# Redesigning a minibinder against a hemerythrin domain

Our target was a hemerythrin domain-containing protein from Myxococcota.

Here is its sequence: MKRDPRLRGLSGDHHRALVLARSLRRRLDTGEELEPLAAEARSAYESELRAHFDVEEELLLPGLRDTDAEPLADRTLREHAAMAADLDAANDGERDALRRFAILLGEHVRFEESQLFPACERLLPDGTLEEAAMRRPKRSGTAD

And here is the 64-residue minibinder we started from: QYPHLTQEEIEMARELVEDFGVDITANMAREYYAREELQSSASRRAKRQFLRLLRELRRELEAQ

Here is the predicted structure of the unmutated complex.
């Protein structure tokens, strides 16, 4: 199955998020210092993840309310809030919180690609998907 | 072999293909490597090898 072209920009954000999540876990496991790792995670969150979450929360999730996919919207909001809280705790010095952030980030991306995005493709109006594409456009051509 | 990919990248490709299939994984990778900060020669080699790995994984799945 191919990803709807109007969600490909958001889907591309997910690859980078998975790279970050795996990198953070590996570097925590090898004993790297927490403060620079947590600062790197904060920088990625503020420069990329927040905008990605904003598009989902503002444009995708409202259209899932009052549908059979409402639990997916609820899970998305809970996981976004949990990641923000874990990142705050990591920036306050809690090493286990950064590990939880990295694990949840990876699991969250898998949830969105396998469950949330298919529900969005099934249920959301074309205009909603087009607006999401305008906020997070794909960057690549369609070759390949 | 994939000398321009880390073992972690190879493992990630297999996991993503298992979870989402090759076409979604390839879309994710193409969007990722289209970022302006990833246009170095090293990143372009990594992109080519990642996409080649995905084609190999497609062939393995079709052979099963």
């Amino acid at each position: 199955m191919k990803r709807d072209p109007r969600l490909r920009g958001l889907s591309g954000d997910h690859h980078r998020a998975l790279v970050l999540a795996r990198s953070l876990r590996r570097r925590l496991d090898t004993g790297e210092e927490l403060e620079p790792l947590a600062a790197e995670a904060r920088s990625a969150y503020e420069s990329e993840l927040r905008a990605h979450f904003d598009v989902e929360e503002e444009l995708l999730l409202p259209g899932l309310r009052d549908t059979d996919a409402e639990p997916l919207a609820d899970r998305t909001l809970r996981e976004h809030a949990a990641m923000a809280a874990d990142l705050d705790a990591a920036n306050d010095g809690e090493r286990d919180a950064l590990r939880r952030f990295a694990i949840l980030l990876g699991e969250h991306v898998r949830f969105e690609e396998s469950q949330l995005f298919p529900a969005c493709e099934r249920l959301l109006p074309d205009g909603t998907l087009e607006e999401a594409a305008m906020r997070r456009p794909k960057r690549s051509g369609t070759a390949d | 072999q994939y000398p321009h990919l880390t073992q972690e990248e190879i493992e990630m490709a297999r996991e993503l293909v298992e979870d989402f299939g090759v076409d979604i994984t390839a879309n994710m990778a193409r969007e990722y490597y289209a970022r302006e900060e990833l246009q170095s020669s090293a990143s372009r080699r990594a992109k080519r090898q990642f996409l080649r790995l995905l084609r190999e994984l497609r062939r393995e799945l079709e052979a099963q």

The site was a helical surface of the target, with His15, Leu18 and Val19 among many arginines, bordered by loops from both ends of the chain. Every structure and binding verdict you will meet here was computed, not measured. We compared each variant with the best design so far, the incumbent, and kept its mutations only if it won.

## 1. E11L, F20Q, N27Y, E36W

In the binder's first helix, Glu11 formed a salt bridge with target Arg22, and Phe20 lay against target Arg110 and Glu113. Asn27, in the second helix, grazed target Arg3 and Arg8, while loop residue Glu36 had no lasting partner. Following these mutations, the target was predicted to be bound far worse than by the incumbent. No reliable pose emerged. Losing the bridge or the ring may have mattered, but we could not separate the changes.

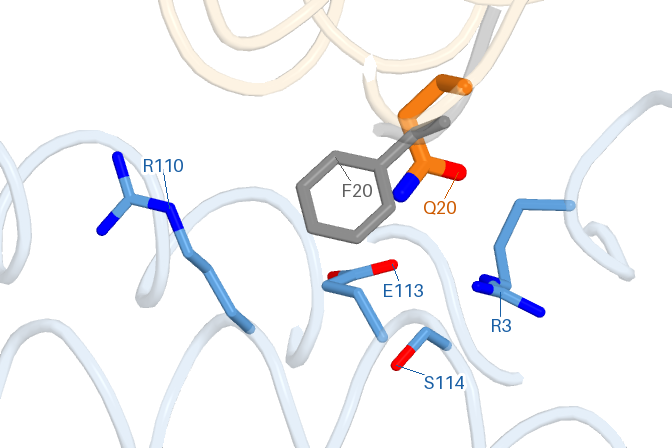
F20Q near target Arg110 and Glu113, overlaid on the earlier design's pose, with the old side chain gray, the new one orange and target residues blue. Only one of the repeated predictions is pictured each time, with dashes for its possible hydrogen bonds; only those that persist from model to model count as bonds in the text.

## 2. A34L

Binder Ala34, late in the second helix, rested against Arg139 and Ser140 in the target's C-terminal loop. With A34L installed, the design was predicted to be an inferior binder. Its placement became uncertain, perhaps because the loop left room for a methyl group but not a branched side chain.

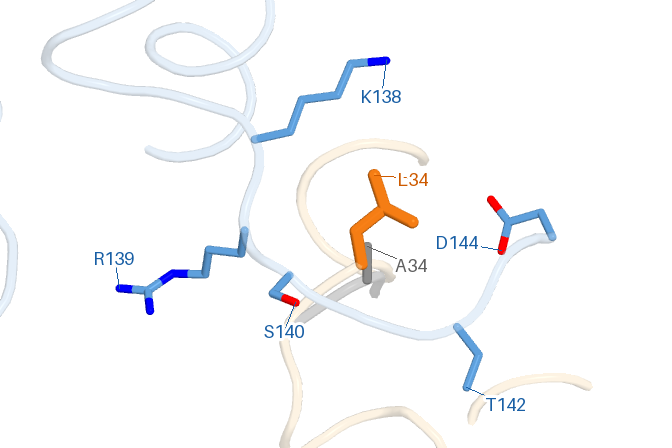
A34L beside target Lys138, Arg139 and Ser140.

## 3. D23L, E31Q, Y32T, L51D

Along the binder's second helix, Asp23 touched target Lys2, Glu31 hydrogen-bonded to target Arg139 and Ser140, and Tyr32 covered target His15 and Arg16. Third-helix Leu51 only brushed target Asp144. For the binder carrying these mutations, predicted association was strongly disfavored relative to the incumbent, and no dependable pose remained. Neutralizing Glu31, shrinking Tyr32 and charging Leu51 were all plausible causes.

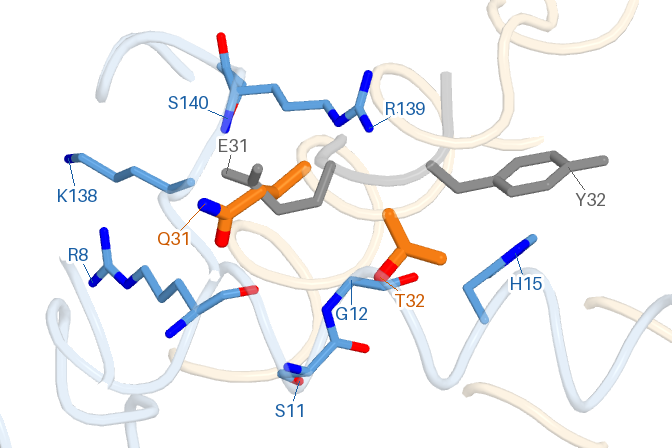
E31Q and Y32T, overlaid on the earlier design's pose, near target Arg8, His15, Arg139 and Ser140.

## 4. E36P

Now take binder Glu36 alone, in the loop after the second helix, with no steady hold on the target. We set E36P against the incumbent and found its modelled binding indistinguishable. Proline made no steady contact either, and the loop apparently tolerated its rigidity. We kept the incumbent.

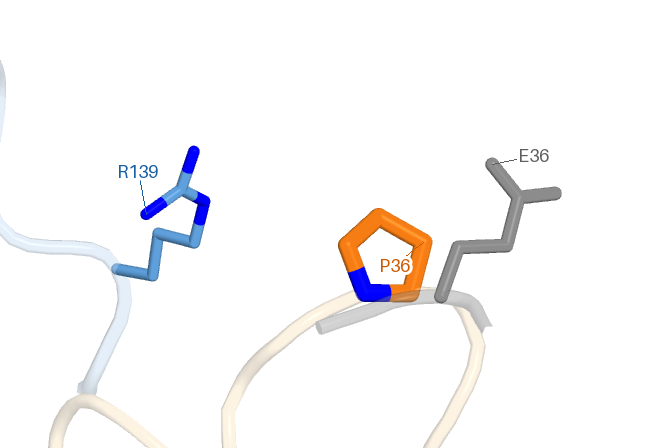
E36P with target Arg139.

## 5. F20R, D23W, A29L, R35D

Recall that binder Phe20 met target Arg110 and Glu113, and binder Asp23 met target Lys2. Second-helix Ala29 skimmed target His15, while loop residue Arg35 bridged to target Glu48 despite lying against target Arg16 and Arg139. With these mutations introduced, predicted affinity fell sharply, and the binder could not be placed reliably. Arginine beside Arg110, or aspartate beside Glu48, might have been repelled, although neither was tested alone.

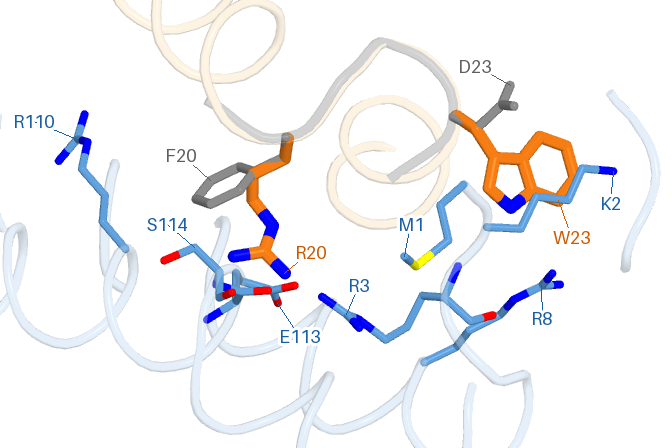
F20R and D23W, overlaid on the earlier design's pose, near target Lys2, Arg110 and Glu113.

## 6. M12L

Binder Met12 reached from the first helix across target His15, Leu18, Val19 and Arg22. Following M12L, the target was predicted to be bound about as well as before, so the incumbent stayed. Leucine retained only Leu18 and Arg22, which suggested that a compact hydrophobic side chain was enough.

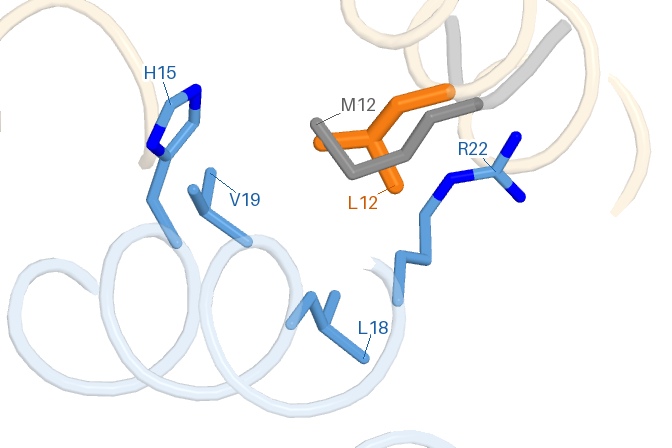
M12L among target His15, Leu18, Val19 and Arg22.

## 7. F20Y

Here the only change was a hydroxyl added to binder Phe20, the ring against target Arg110 and Glu113. With F20Y installed, the design was expected to be a weaker binder. No trustworthy pose came back. Possibly the hydroxyl was crowded, or buried without a hydrogen-bonding partner.

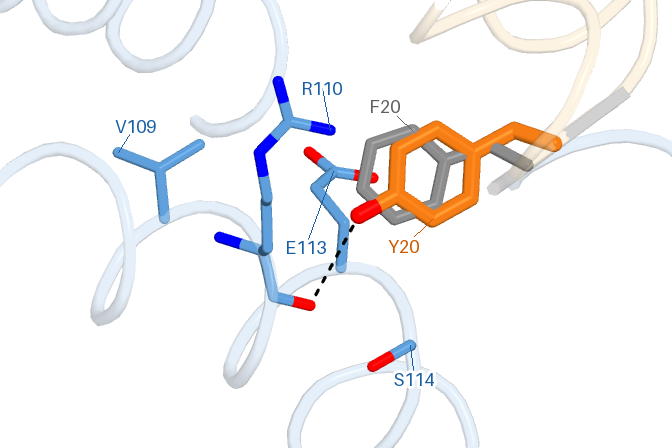
F20Y near target Val109, Arg110, Glu113 and Ser114.

## 8. L16M, D23E

Binder Leu16, in the first helix, touched target Leu18, and binder Asp23 lay against target Lys2. For the binder carrying L16M and D23E, computed association was strongly favored, and it became the incumbent.

Met16 reached target His15 as well as Leu18, while Glu23 only grazed target Met1 and Lys2. Elsewhere, binder Ile24 gained target Met1, Tyr32 gained target Val19, and Phe50 gained target His15. Flexible methionine may have let the helices settle closer, but the mutations came as a pair and shared the credit.

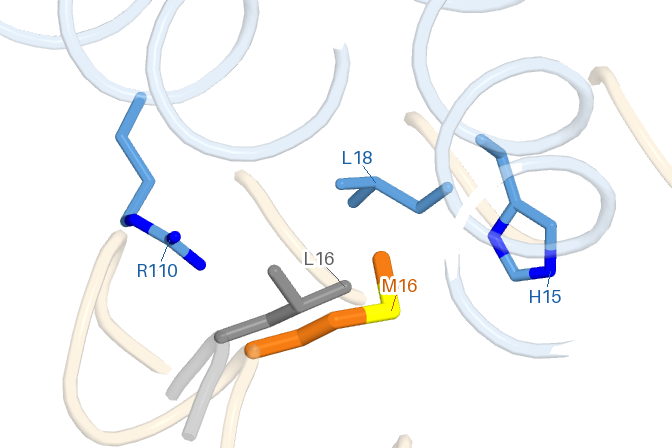
L16M with target His15, Leu18 and Arg110.

## 9. N27Q

Binder Asn27 now rested against target Arg8. We set N27Q against the incumbent, found its predicted binding superior, and carried it forward. Gln27 lay against target Lys2 and hydrogen-bonded to the backbone of target Arg3. The extra methylene probably brought its amide within reach of that N-terminal loop.

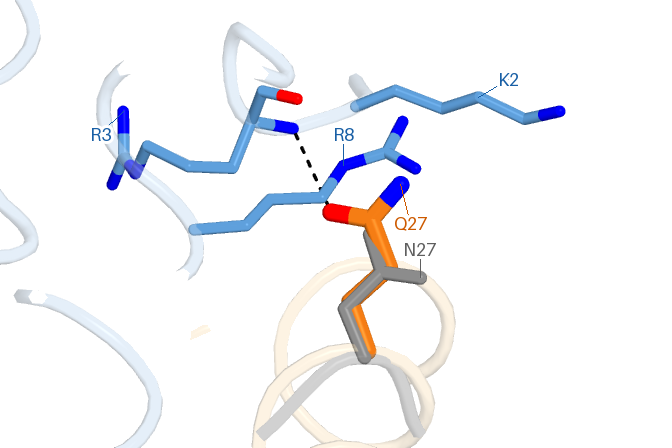
N27Q beside target Lys2, Arg3 and Arg8.

## 10. E11L, E37R

Binder Glu11 still bridged to target Arg22, and binder Glu37, in the loop, just brushed target Arg16. With E11L and E37R introduced, modelled affinity fell. Leu11 scarcely reached Arg22. Arg37 gained a salt bridge with target Glu48 but sat near the like-charged Arg16, and binder Arg35 lost its packing against target Arg139. The new bridge apparently did not repay those costs.

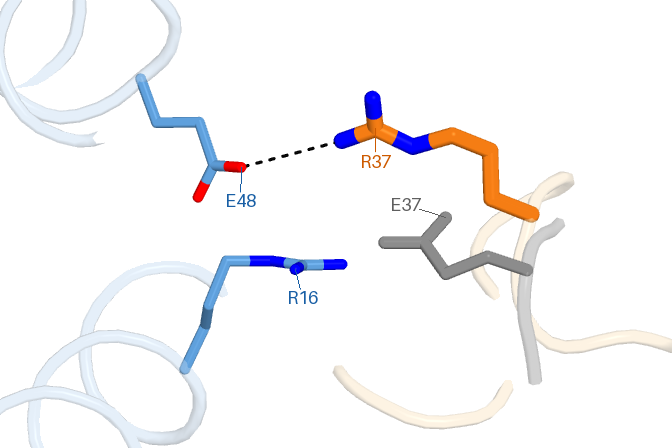
E37R with target Arg16 and Glu48.

## 11. F50A

Binder Phe50 reached from the third helix to target His15. Following F50A, the target was predicted to be bound far worse. Alanine made no lasting contact, and binder Arg35 again slipped from target Arg139. The ring probably helped enclose His15, and may also have braced the binder's own helices.

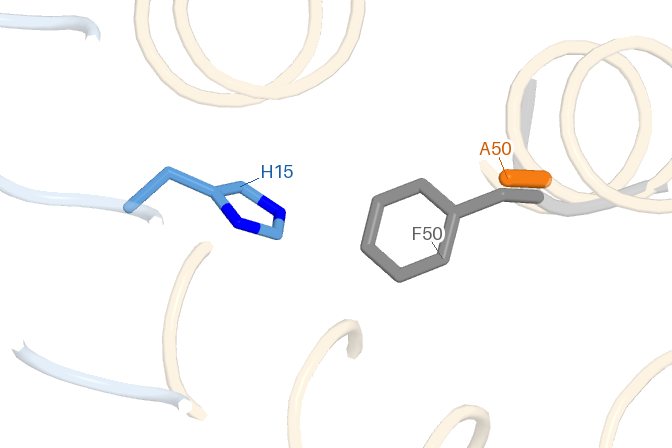
F50A with target His15.

## 12. I24K

Binder Ile24, early in the second helix, lightly touched target Met1, Arg3 and Glu113. With I24K installed, the design was predicted to be a much inferior binder. Lysine brought its positive charge close to target Arg3. Although the first helix gained some contacts, binder Met12 and Met16 lost target His15, and Gln27 lost target Lys2. Repulsion may have shifted the whole binder.

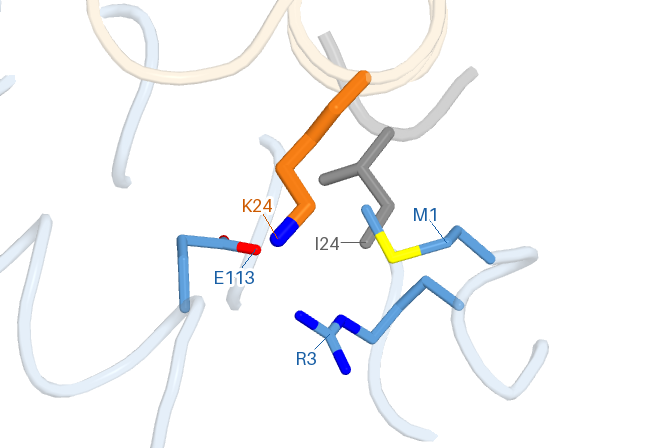
I24K near target Met1, Arg3 and Glu113.

## 13. E8D, M12L, A29S, E36P

Binder Glu8, in the first helix, bridged to target Arg22 and leaned on target Arg26. Binder Met12 spanned the patch around target Leu18, Ala29 skimmed target His15, and Glu36 had no steady partner. For the binder carrying these mutations, predicted association was favored, giving us a new incumbent.

Asp8 bridged to Arg26, Leu12 kept Leu18 and Arg22, Ser29 hydrogen-bonded to His15, and Pro36 grazed target Arg139. Since M12L and E36P had each been neutral earlier, the new polar contacts were the likelier explanation, though neither was isolated.

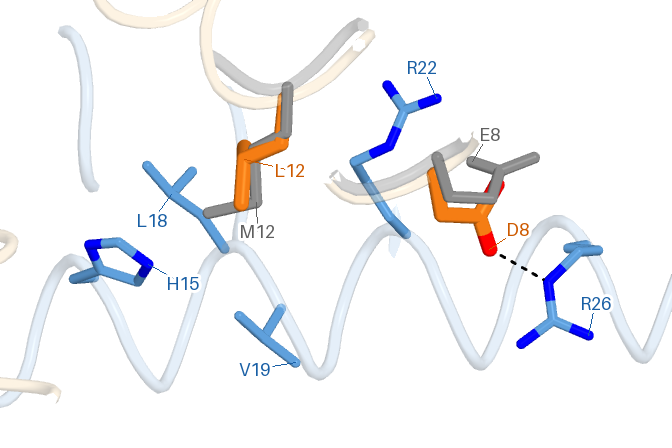
M12L and E8D along target His15, Leu18, Val19, Arg22 and Arg26.

## 14. M28Q, F50L

Binder Met28, in the second helix, nestled among target Ser11, His14, His15 and Glu113, while binder Phe50 met target His15. We set this variant against the incumbent and found its modelled binding far inferior. Gln28 hydrogen-bonded to Ser11 and Glu113 but left both histidines. Leu50 hardly reached His15, and binder Ser29 lost its bond there. The new hydrogen bonds seemingly could not replace the packing that the two mutations gave up.

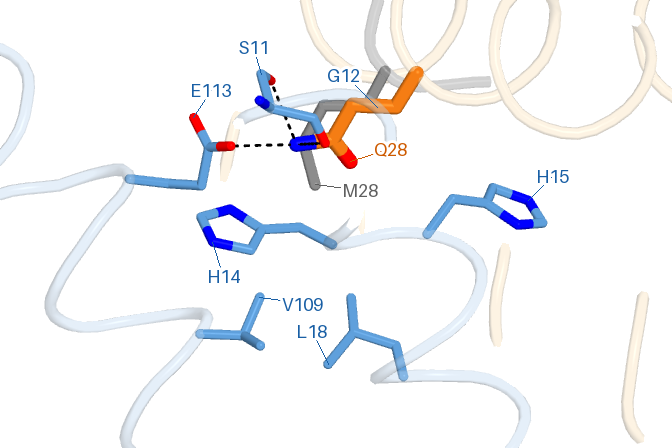
M28Q among target Ser11, His14, His15 and Glu113.

## 15. M28Y

This variant changed only binder Met28, in that same niche by target His14 and His15. With M28Y introduced, predicted affinity fell steeply, and no reliable pose was found. A rigid ring was probably too bulky here. Together with the glutamine variant, this pointed to a space suited to a slender, nonpolar side chain.

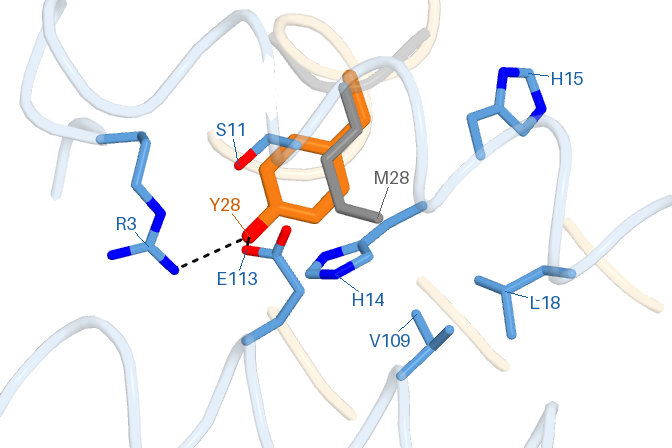
M28Y near target Ser11, His14, His15 and Glu113.

## 16. M16L, E23D, Q27N, S29A

These mutations restored starting residues. Binder Met16 had touched target His15 and Leu18, and Glu23 had grazed target Met1. Gln27 had hydrogen-bonded to the backbones of target Arg3 and Asp144, and Ser29 to target His15. Following the reversions, the target was predicted to be bound far worse.

Leu16 kept only Leu18, Asp23 stayed marginal, and Asn27 and Ala29 lost those hydrogen bonds. Binder Tyr32 also lost target Val19. That fitted the earlier gains, without telling us each residue's share.

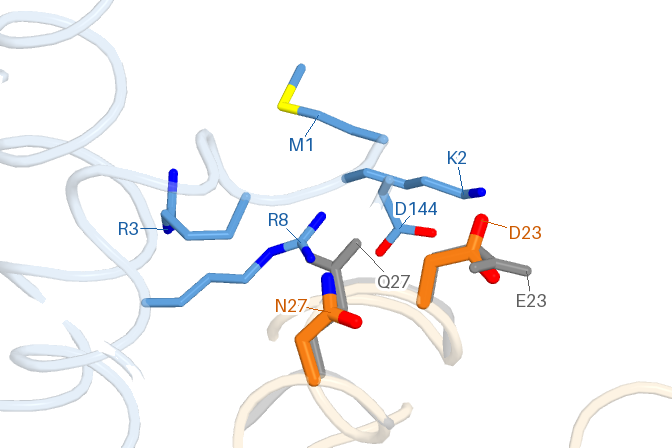
Q27N and E23D near target Met1, Lys2, Arg3, Arg8 and Asp144.

## 17. D19L

Binder Asp19, late in the first helix, lay against target Arg110 and formed a salt bridge with it. With D19L installed, the design was expected to be a far poorer binder. Leucine still touched Arg110 but could not pair with its charge, so the salt bridge was probably what counted.

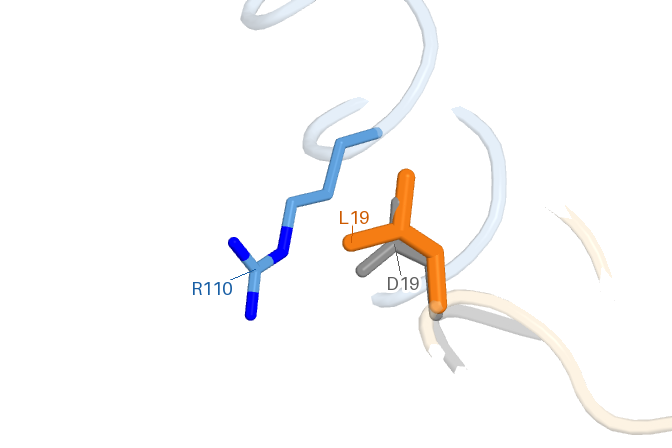
D19L with target Arg110.

## 18. L12Y, I24M

Binder Leu12 sat against target Leu18 and Arg22, and binder Ile24 against target Met1, Lys2 and Arg3. For the binder carrying L12Y and I24M, computed association was strongly disfavored.

Tyr12 hydrogen-bonded to target His15 and touched target Leu18 and Val19, while Met24 lost Lys2. Despite gains elsewhere, binder Glu11 lost its bridge to Arg22, Met16 lost His15, and Asp19 lost packing against target Arg110. The larger ring may have displaced the first helix, though I24M could have contributed.

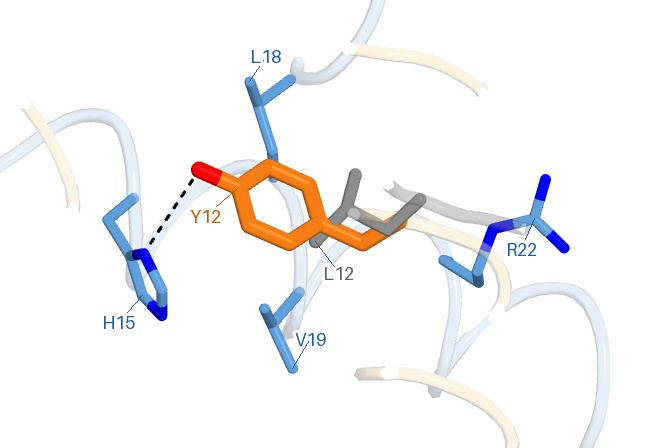
L12Y among target His15, Leu18, Val19 and Arg22.

## 19. E23I

Binder Glu23 made only glancing contact with target Met1. With E23I introduced, predicted affinity held steady, and the incumbent stayed. Isoleucine rested against target Lys2, so this position seemed not to need a negative charge.

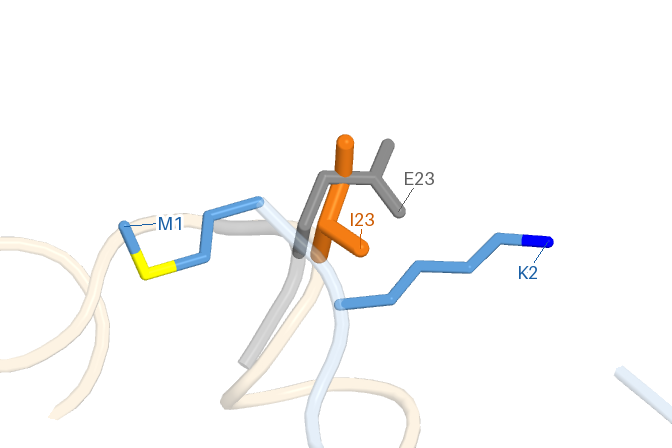
E23I beside target Met1 and Lys2.

## What this target wants

The best design was variant 13, carrying E8D, M12L, L16M, D23E, N27Q, A29S and E36P. It was predicted to bind far better than the starting design, with a confidently modelled interface.

Here is its sequence: QYPHLTQDEIELAREMVEDFGVEITAQMSREYYARPELQSSASRRAKRQFLRLLRELRRELEAQ

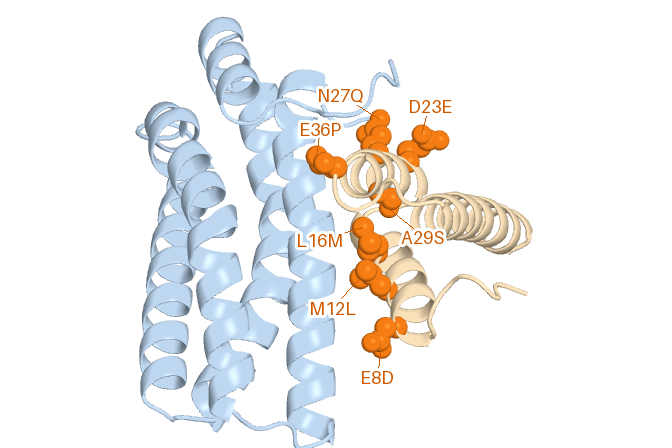
The final complex, with the target pale blue, the binder pale orange and side chains that differ from the start as orange spheres.

So what did the predictions favor? At the center, they favored close-fitting hydrophobic side chains around target His15 and Leu18: leucine or methionine at binder position 12, methionine at 16 and 28, and phenylalanine at 20 and 50. Binder Tyr32 and Ser29 completed the surroundings of His15, although neither was tested alone.

Around that center, they favored acids facing the target's arginines. The clearest case was binder Asp19 with target Arg110, joined by binder Asp8 with Arg26, and Glu11 and Glu15 with Arg22. Against the target's terminal loops, the preferred design had nonpolar Ile24, a small Ala34, and Gln27 and Glu31 reaching backbone hydrogen bonds. Binder positions 23 and 36 tolerated the swaps tried singly.

The predictions argued against extra bulk at binder positions 20, 28 and 34, a small residue at 50, a positive charge at 24, and trading salt bridges for hydrophobic contact. New hydrogen bonds were not enough when the surrounding fit was lost.